Our target is an inhibitor I9 domain-containing protein from Aspergillus, possibly just one domain of it. The site spans several strands, their neighbouring loops and a little of a helix.

Here is the target: MPTYMIKLKPTATDDDIKAVKDKAVSNGGTITHEYKLIKGFAVEMPEQVTSMSFVEEHPHVEHVELDQTIKI

And here is the starting antibody Fv: VH: QVQLVQSGAEVKKPGASVKVSCKASGYNIASHATNWVRQATGQGLEWMGGMELVFERTGYAQKFQGRVTMTTNTAISTAYMELSSLRSEDTAVYYCVRLGAEYPGGQRITWLDPWGQGTLVTVSS VL: QSVLTQPPSASGTPGQRVTISCSGSSSNIGSNGASWYQQLPGTAPKLLIYSNNKRPSGVPDRFSGSKSGTSASLAIGGLQSEDEADYYCAAGDVGNGLATVFGGGTRLTVL

Predicted structure:
């Protein structure tokens, strides 16, 4: 199951962050990590999800990146 | 002013390790990725790896995987690169550099600024 | 073998305009911006151009950059003798958000 890193804009509120998380979860995602130093989180998505446009289009989302790194 | 200042030149024997320090001033080292780039004499630039604390990630070029460790001590605004099992072909100038990023239209665009002054590491028997 | 392709050398006369090309792929220049660095002999590289065409403070406006598809270009107008240096292009990589890929460098000679 691929994991995505989702960065929100610095101006996003806690409600905005929750809305983006809820959107990912409603599309079958599981939140795996919440970042400490920026507004953002990691989400594990089902393999049948081939596009993150439903998150990328959200007005408070700044960047979506597939996590291809192996944890050390 | 934004600045990176590196530790001094090192002379090492094959098989030894070297640890280069890189002190940041004028910005919060935790807010940007720090990259390490090396350059052998008369050669081009080679990305070695980087550490990005905001995404809690570290990545190494495959060539150095298993021999390189990058760390950051945020309390003293200092990044470190340690390279082990040194060989003569590791003789190079090692640069730390801040990775800038912006996200126009969701696209991640990066650049390298500022650069440290460089640390010459010479590996000889 | 550099990931990005630059000509190994370029030359011009004072006052002329010189361009340096940089050829990449969809995974680097095509999806990520290009940046350019000047390296004078014995010194660290210095950022000249970021985000394809932006100049940091202190870089003269005779330096300009552009991107077309998977290629980038650096132009140096009003060429001066102090522009004699090595020039590197670079880009991020879509497969690794920490990585930077470099061109092999172009040695510019001012004749």
């Amino acid at each position: 199951m691929p994991t995505y890193m989702i960065k929100l804009k610095p101006t996003a509120t806690d409600d905005d962050i929750k809305a983006v998380k809820d959107k990912a979860v409603s599309n079958g995602g599981t939140i795996t990590h919440e970042y400490k130093l920026i507004k953002g989180f990691a989400v594990e998505m089902p393999e049948q999800v081939t596009s993150m446009s439903f998150v990328e289009e959200h007005p408070h989302v700044e960047h979506v990146e597939l996590d291809q790194t192996i944890k050390i | 002013q934004v600045q990176l200042v590196q530790s001094g030149a090192e002379v090492k024997k094959p098989g030894a390790s070297v640890k280069v320090s890189c002190k940041a001033s004028g910005y919060n080292i935790a807010s940007h990725a720090t990259n390490w780039v090396r350059q052998a004499t008369g050669q081009g630039l080679e990305w070695m790896g980087g550490m990005e604390l905001v995404f809690e990630r570290t990545g190494y070029a495959q060539k150095f995987q298993g021999r390189v460790t990058m760390t950051t001590n945020t309390a003293i605004s200092t990044a470190y690169m340690e390279l082990s099992s040194l060989r003569s072909e590791d003789t190079a100038v090692y640069y730390c550099v801040r990775l800038g990023a912006e996200y126009p239209g969701g696209q991640r665009i990066t650049w390298l600024d500022p650069w440290g002054q460089g640390t010459l590491v010479t590996v000889s028997s | 073998q550099s990931v990005l392709t630059q000509p190994p050398s370029a030359s011009g006369t004072p006052g002329q305009r010189v361009t340096i090309s940089c050829s990449g792929s969809s995974s680097n220049i095509g999806s990520n911006g290009a940046s350019w660095y000047q390296q004078l002999p014995g010194t660290a590289p210095k950022l000249l151009i970021y985000s394809n065409n932006k100049r940091p403070s202190g870089v003269p406006d005779r330096f300009s950059g552009s991107k077309s598809g998977t290629s980038a270009s650096l132009a140096i107008g009003g060429l001066q003798s102090e522009d004699e240096a090595d020039y590197y292009c670079a880009a991020g990589d879509v497969g690794n958000g920490l990585a930077t890929v470099f061109g092999g460098g172009t040695r510019l000679t001012v004749l």

HC and LC mark the antibody's heavy and light chains, each numbered sequentially, and residues without either label are the target's. Every structure and binding change you will hear about is computed, not measured. Each round builds on the best design so far, the template.

## Round 1

We begin with HC Val54Ile, Phe55Tyr and Arg57His, plus LC Gly97Arg, and predicted affinity falls. The variant cannot be placed reliably, so we can only infer why. HC Arg57 forms a salt bridge with Glu65 in the template, and histidine, shorter and mostly neutral, would struggle to keep it.

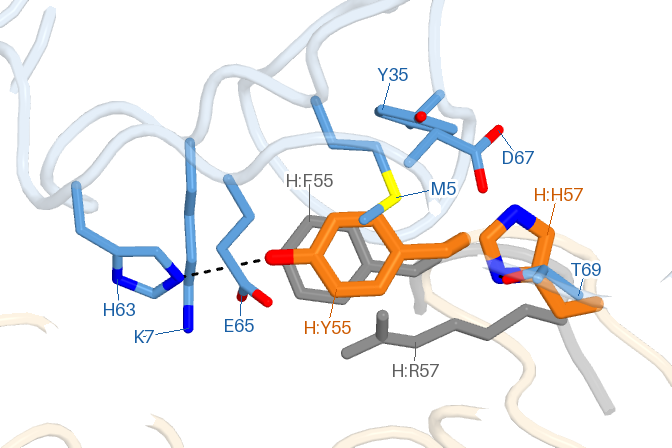
HC Phe55Tyr and Arg57His near Met5, Tyr35 and Glu65, with old side chains gray, new ones orange and target residues blue. Dashes in these pictures mark polar contacts in a single prediction; the text follows the consensus of the predictions, so the two can differ.

## Round 2

HC Arg57His and Thr58Leu with LC Gly97His are predicted to impair binding. Again the docking is uncertain. The salt bridge is at risk, as is the hydrogen bond from the LC Gly97 backbone to the same Glu65.

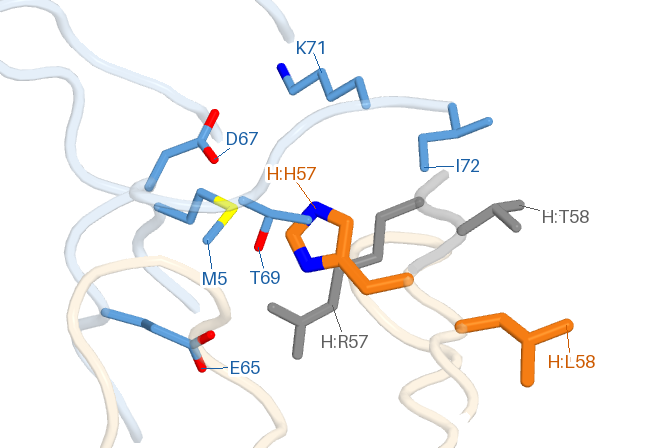
HC Arg57His and Thr58Leu beside Glu65 and Ile72.

## Round 3

Next come HC Val54Ile, Tyr103Asn and Gly106Leu with LC Gly95Asp, which are predicted to be damaging. No dependable complex emerges. Asparagine may be too small to replace the HC Tyr103 ring against Lys7, Glu62 and His63, and leucine could crowd the spot where the HC Gly106 backbone bonds to His63.

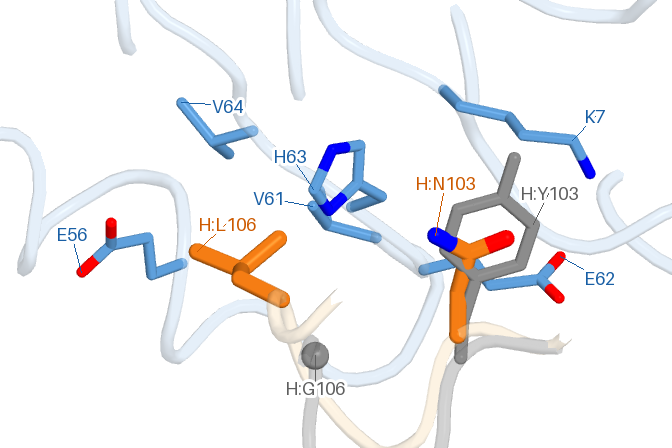
HC Tyr103Asn and Gly106Leu near Lys7, Glu62 and His63, overlaid on the template's pose.

## Round 4

With HC Tyr103Lys, HC Ile109Thr and LC Gly97Pro, predicted affinity drops. The binding mode is unresolved, but lysine lacks the flat packing surface of tyrosine, and proline has no backbone NH to offer Glu65. HC Ile109 has no consistent contact to lose.

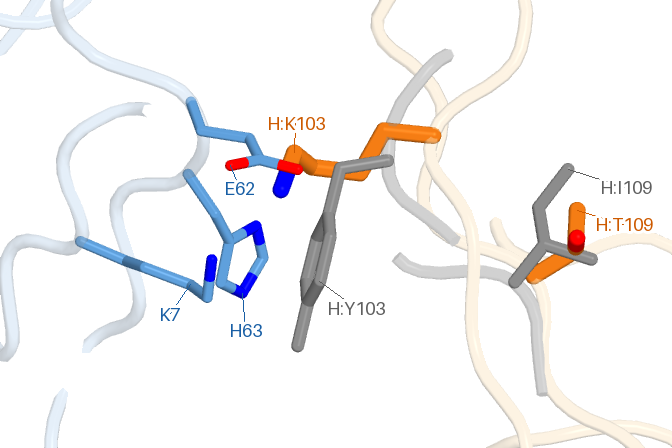
HC Tyr103Lys and Ile109Thr, superimposed on the template's pose, with Lys7, Glu62 and His63.

## Round 5

HC Phe55Trp, joined by LC Val94Ile and Gly95Ile, is predicted to diminish binding. HC Phe55 nestles among Met5, Lys7, Tyr35 and Ile38, while the two LC positions contribute little contact. Tryptophan may be too bulky here, though we have no trustworthy structure to check.

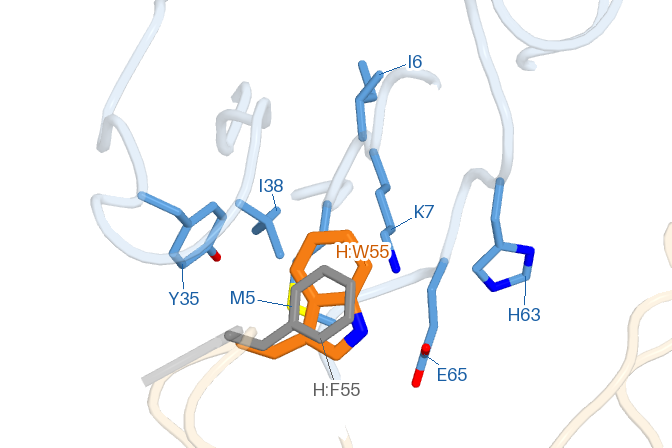
HC Phe55Trp among Met5, Lys7, Tyr35 and Ile38.

## Round 6

Now take HC Val54Thr with LC Gly95Pro and Gly97Glu. Predicted affinity falls, and the placement is doubtful. Threonine brings a hydroxyl to where valine meets the greasy Leu37 and Ile38, and the new glutamate might repel Glu65.

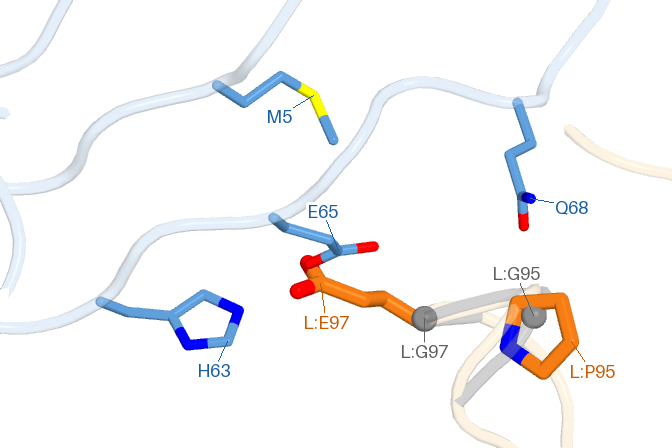
LC Gly97Glu and Gly95Pro near Glu65 and Gln68, laid onto the template's pose.

## Round 7

HC Phe55Tyr and Thr58Val together are predicted to improve binding, and they enter the template. Tyrosine keeps the neighbours phenylalanine had. HC Thr58 only grazes Ile72, whereas valine rests against Ile70 and Ile72 and pairs its backbone with Ile70. Trading a hydroxyl for a methyl plausibly suits these isoleucines, though the two replacements share the credit.

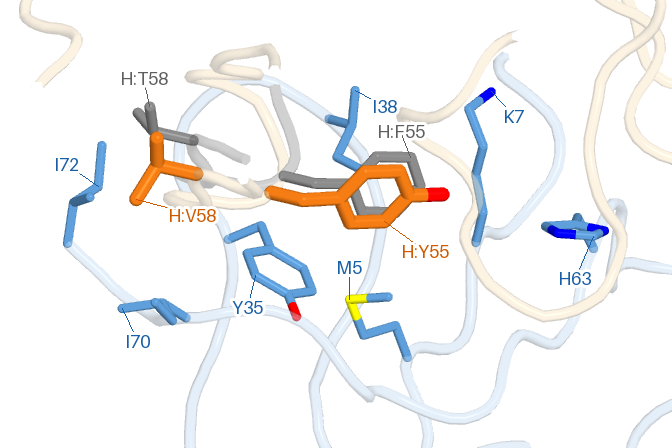
HC Phe55Tyr and Thr58Val with Met5, Tyr35, Ile70 and Ile72.

## Round 8

Combine HC Val54Ile, Glu56Ile and Val58Phe with LC Gly97His, and predicted affinity falls sharply. No convincing arrangement is found. Isoleucine cannot reproduce the side-chain hydrogen bond from HC Glu56 to His33, and phenylalanine may disrupt the backbone pairing with Ile70.

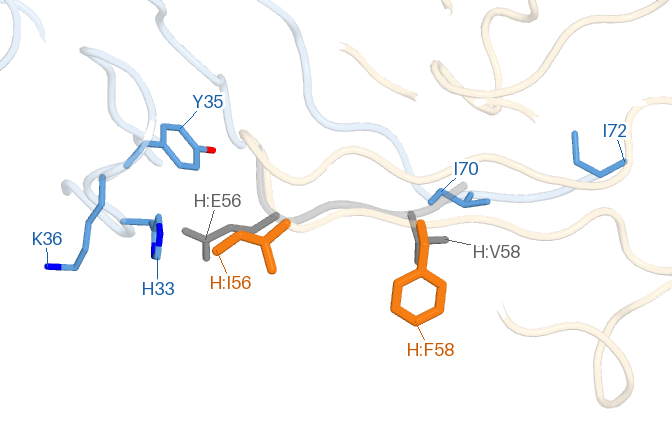
HC Glu56Ile and Val58Phe near His33, Ile70 and Ile72.

## Round 9

HC Ile29Val, Val54Leu and Val58Thr are predicted to diminish binding. HC position 29 stays out of contact, leucine still meets Leu37 and Ile38, and HC Glu56 even gains contacts with Tyr35 and Lys36. Threonine keeps the backbone bond to Ile70 but loses the packing against both isoleucines, a likely cost.

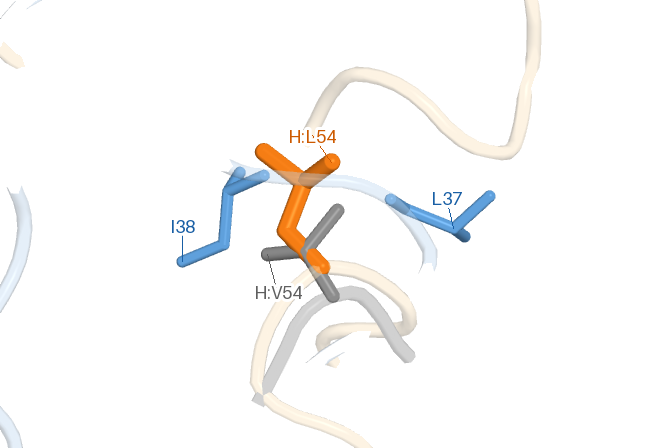
HC Val54Leu beside Leu37 and Ile38.

## Round 10

For HC Ala30Val, Leu53Trp and Arg108Ser, the prediction is severely impaired binding. With the geometry uncertain, we have suspects only. Serine probably gives up the packing of HC Arg108 on His63, and tryptophan may not fit where HC Leu53 brushes Leu37 and Ile72.

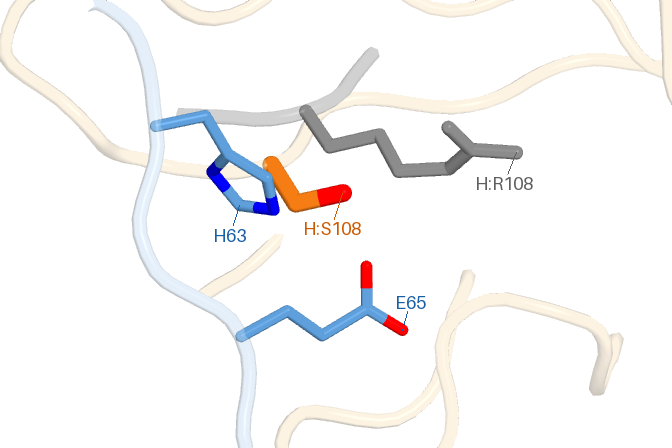
HC Arg108Ser near His63 and Glu65.

## Round 11

HC Val54Ala, Val58Lys and Tyr103Arg, along with LC Gly97Ser, are predicted to be damaging. This variant also finds no reliable position. Lysine puts a charge beside Ile70 and Ile72, and arginine removes the ring next to His63, so either could contribute.

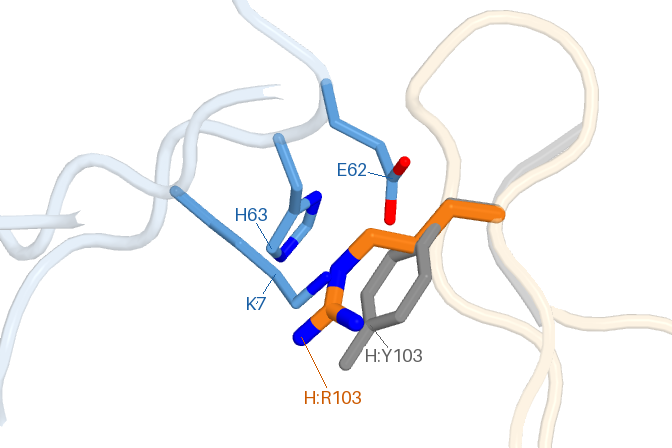
HC Tyr103Arg near Lys7, Glu62 and His63, placed on the template's pose.

## Round 12

HC Val54Gly and Gly106Ser with LC Asn32Gln are predicted to boost binding, and all are carried forward. Glycine largely surrenders the packing on Leu37 and Ile38, serine keeps the backbone bond to His63, and LC Gln32 makes no regular contact. HC Tyr103 leaves Lys7, while HC Glu56 gains Tyr35 and a hydrogen bond to the Lys36 backbone. Glycine may let the loop settle, but those gains also appear in round 9, so the contacts don't fully explain this result.

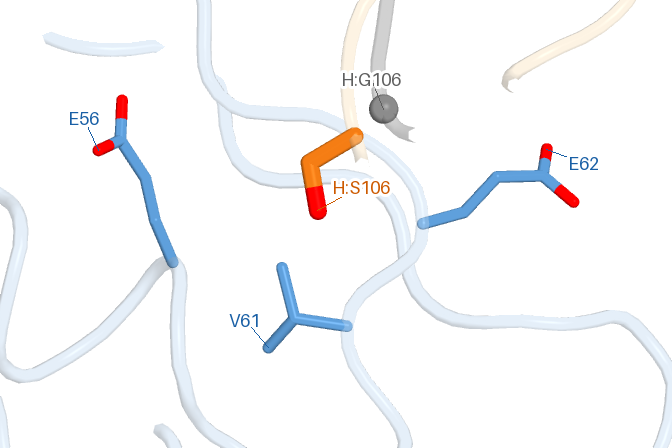
HC Gly106Ser with the target's Glu56, Val61 and Glu62.

## Round 13

With HC Gly54Ala and Glu56Pro, predicted affinity plunges. Alanine picks up packing on Ile38, but proline loses everything HC Glu56 provides: contacts with His33 and Tyr35, the bond to Lys36, and backbone pairing with Ile72. Having neither a carboxylate nor a backbone NH, proline is the likelier cause.

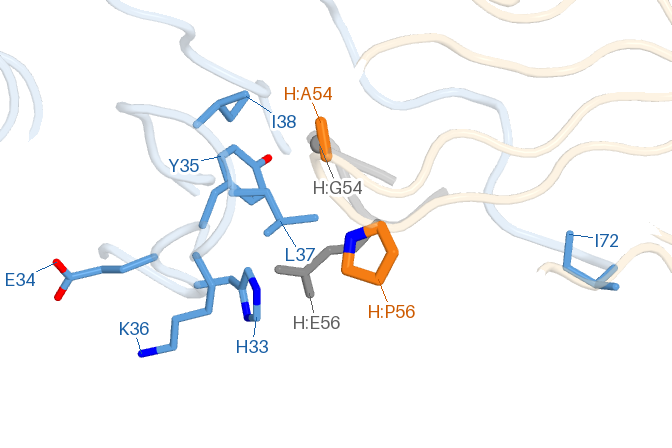
HC Glu56Pro and Gly54Ala near His33, Tyr35, Lys36 and Ile38.

## Round 14

HC Ala30Leu, Gly100Ser, Gln107Arg and Leu112Gly are predicted to be advantageous, and this becomes our template. Leucine reaches Leu37, which alanine only skims, a sensible hydrophobic match. The other replacements make no lasting contact, and HC position 107 loses its light touch on His63. Elsewhere, HC Ser106 gains a hydrogen bond to the target's Glu56, and LC Gly95 pairs its backbone with Ile70. Indirect loop adjustments may therefore matter too.

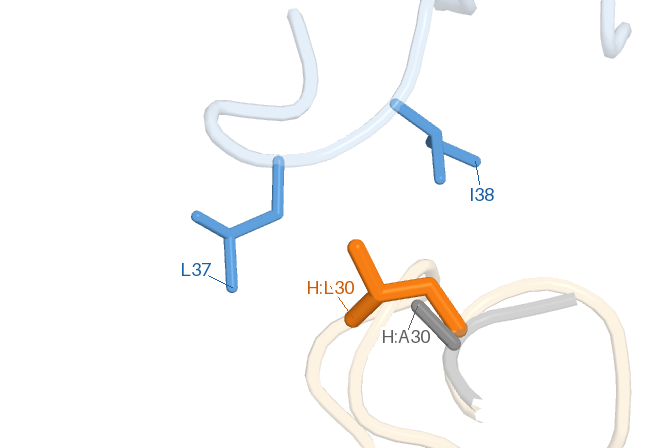
HC Ala30Leu beside Leu37 and Ile38, with the earlier binder laid onto the new pose.

## Round 15

HC Gly54Leu, Tyr55Phe and Ser106Gly with LC Gln32Asn are predicted to diminish binding greatly. The pose shifts: the new leucine lies against Leu37 and Ile38, but HC Leu30 and Leu53 lose Leu37. Phenylalanine lacks tyrosine's hydrogen bond to His63. Glycine bonds to His63 through its backbone, giving up serine's contacts with Tyr4, Val64, Leu66 and the target's Glu56. These losses seem to outweigh the fresh contacts, including those with Met5 and Ile72.

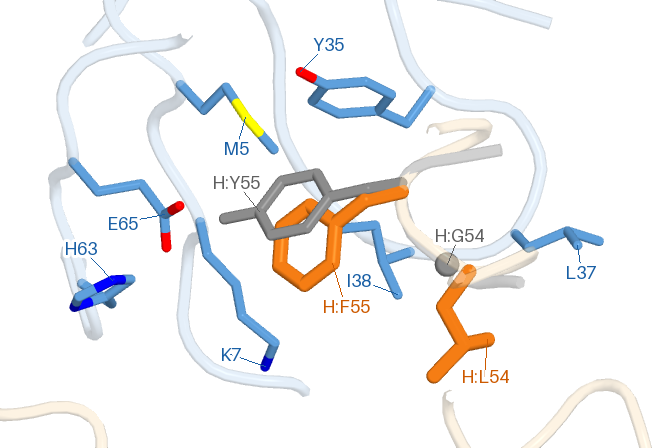
HC Tyr55Phe and Gly54Leu near Met5, Leu37, Ile38 and His63.

## What the target wants

The best design comes from round 14, with a confidently modelled interface and predicted binding far better than at the start.

Here is its sequence: VH: QVQLVQSGAEVKKPGASVKVSCKASGYNILSHATNWVRQATGQGLEWMGGMELGYERVGYAQKFQGRVTMTTNTAISTAYMELSSLRSEDTAVYYCVRLSAEYPGSRRITWGDPWGQGTLVTVSS VL: QSVLTQPPSASGTPGQRVTISCSGSSSNIGSQGASWYQQLPGTAPKLLIYSNNKRPSGVPDRFSGSKSGTSASLAIGGLQSEDEADYYCAAGDVGNGLATVFGGGTRLTVL

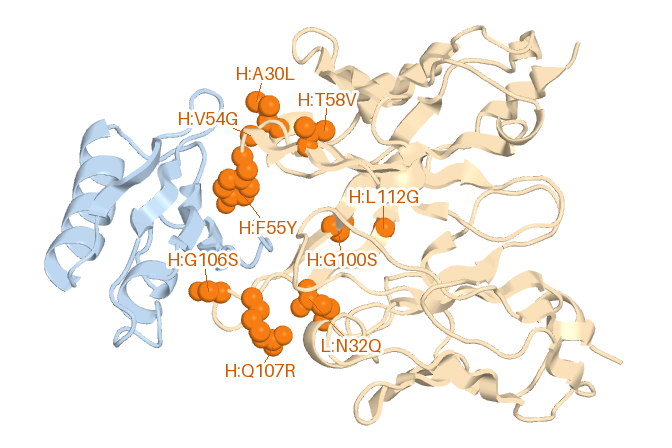
The final complex, with the target pale blue, the binder pale orange and side chains changed from the start as orange spheres.

Replacements always come in groups, so advice on any one position is an inference. In CDR-H2, the predictions favor tyrosine at HC 55, lying against Met5, Tyr35 and Ile38 and bonding to His63. They also favor glutamate at HC 56 for His33 and the Lys36 backbone, and glycine at HC 54. Valine is the preferred choice at HC 58, although its packing is not among the final contacts.

Around that loop, leucines at HC 30 and 53 cover Leu37. Arginines at HC 57 and 108 pair with Glu65, perhaps offsetting the nearby negative charge of HC Glu52. CDR-H3 supplies an aromatic ring at HC 103 for His63 and Glu65, and a small hydrogen-bonding serine at HC 106. LC Gly95 adds backbone pairing with Ile70.

The predictions argue against tryptophan at HC 53 or 55, bulky or charged side chains at HC 58, and giving up HC Glu56, Arg57, Tyr103 or Arg108. Every variant that replaces LC Gly97 also fares worse, so they favor leaving that glycine in place.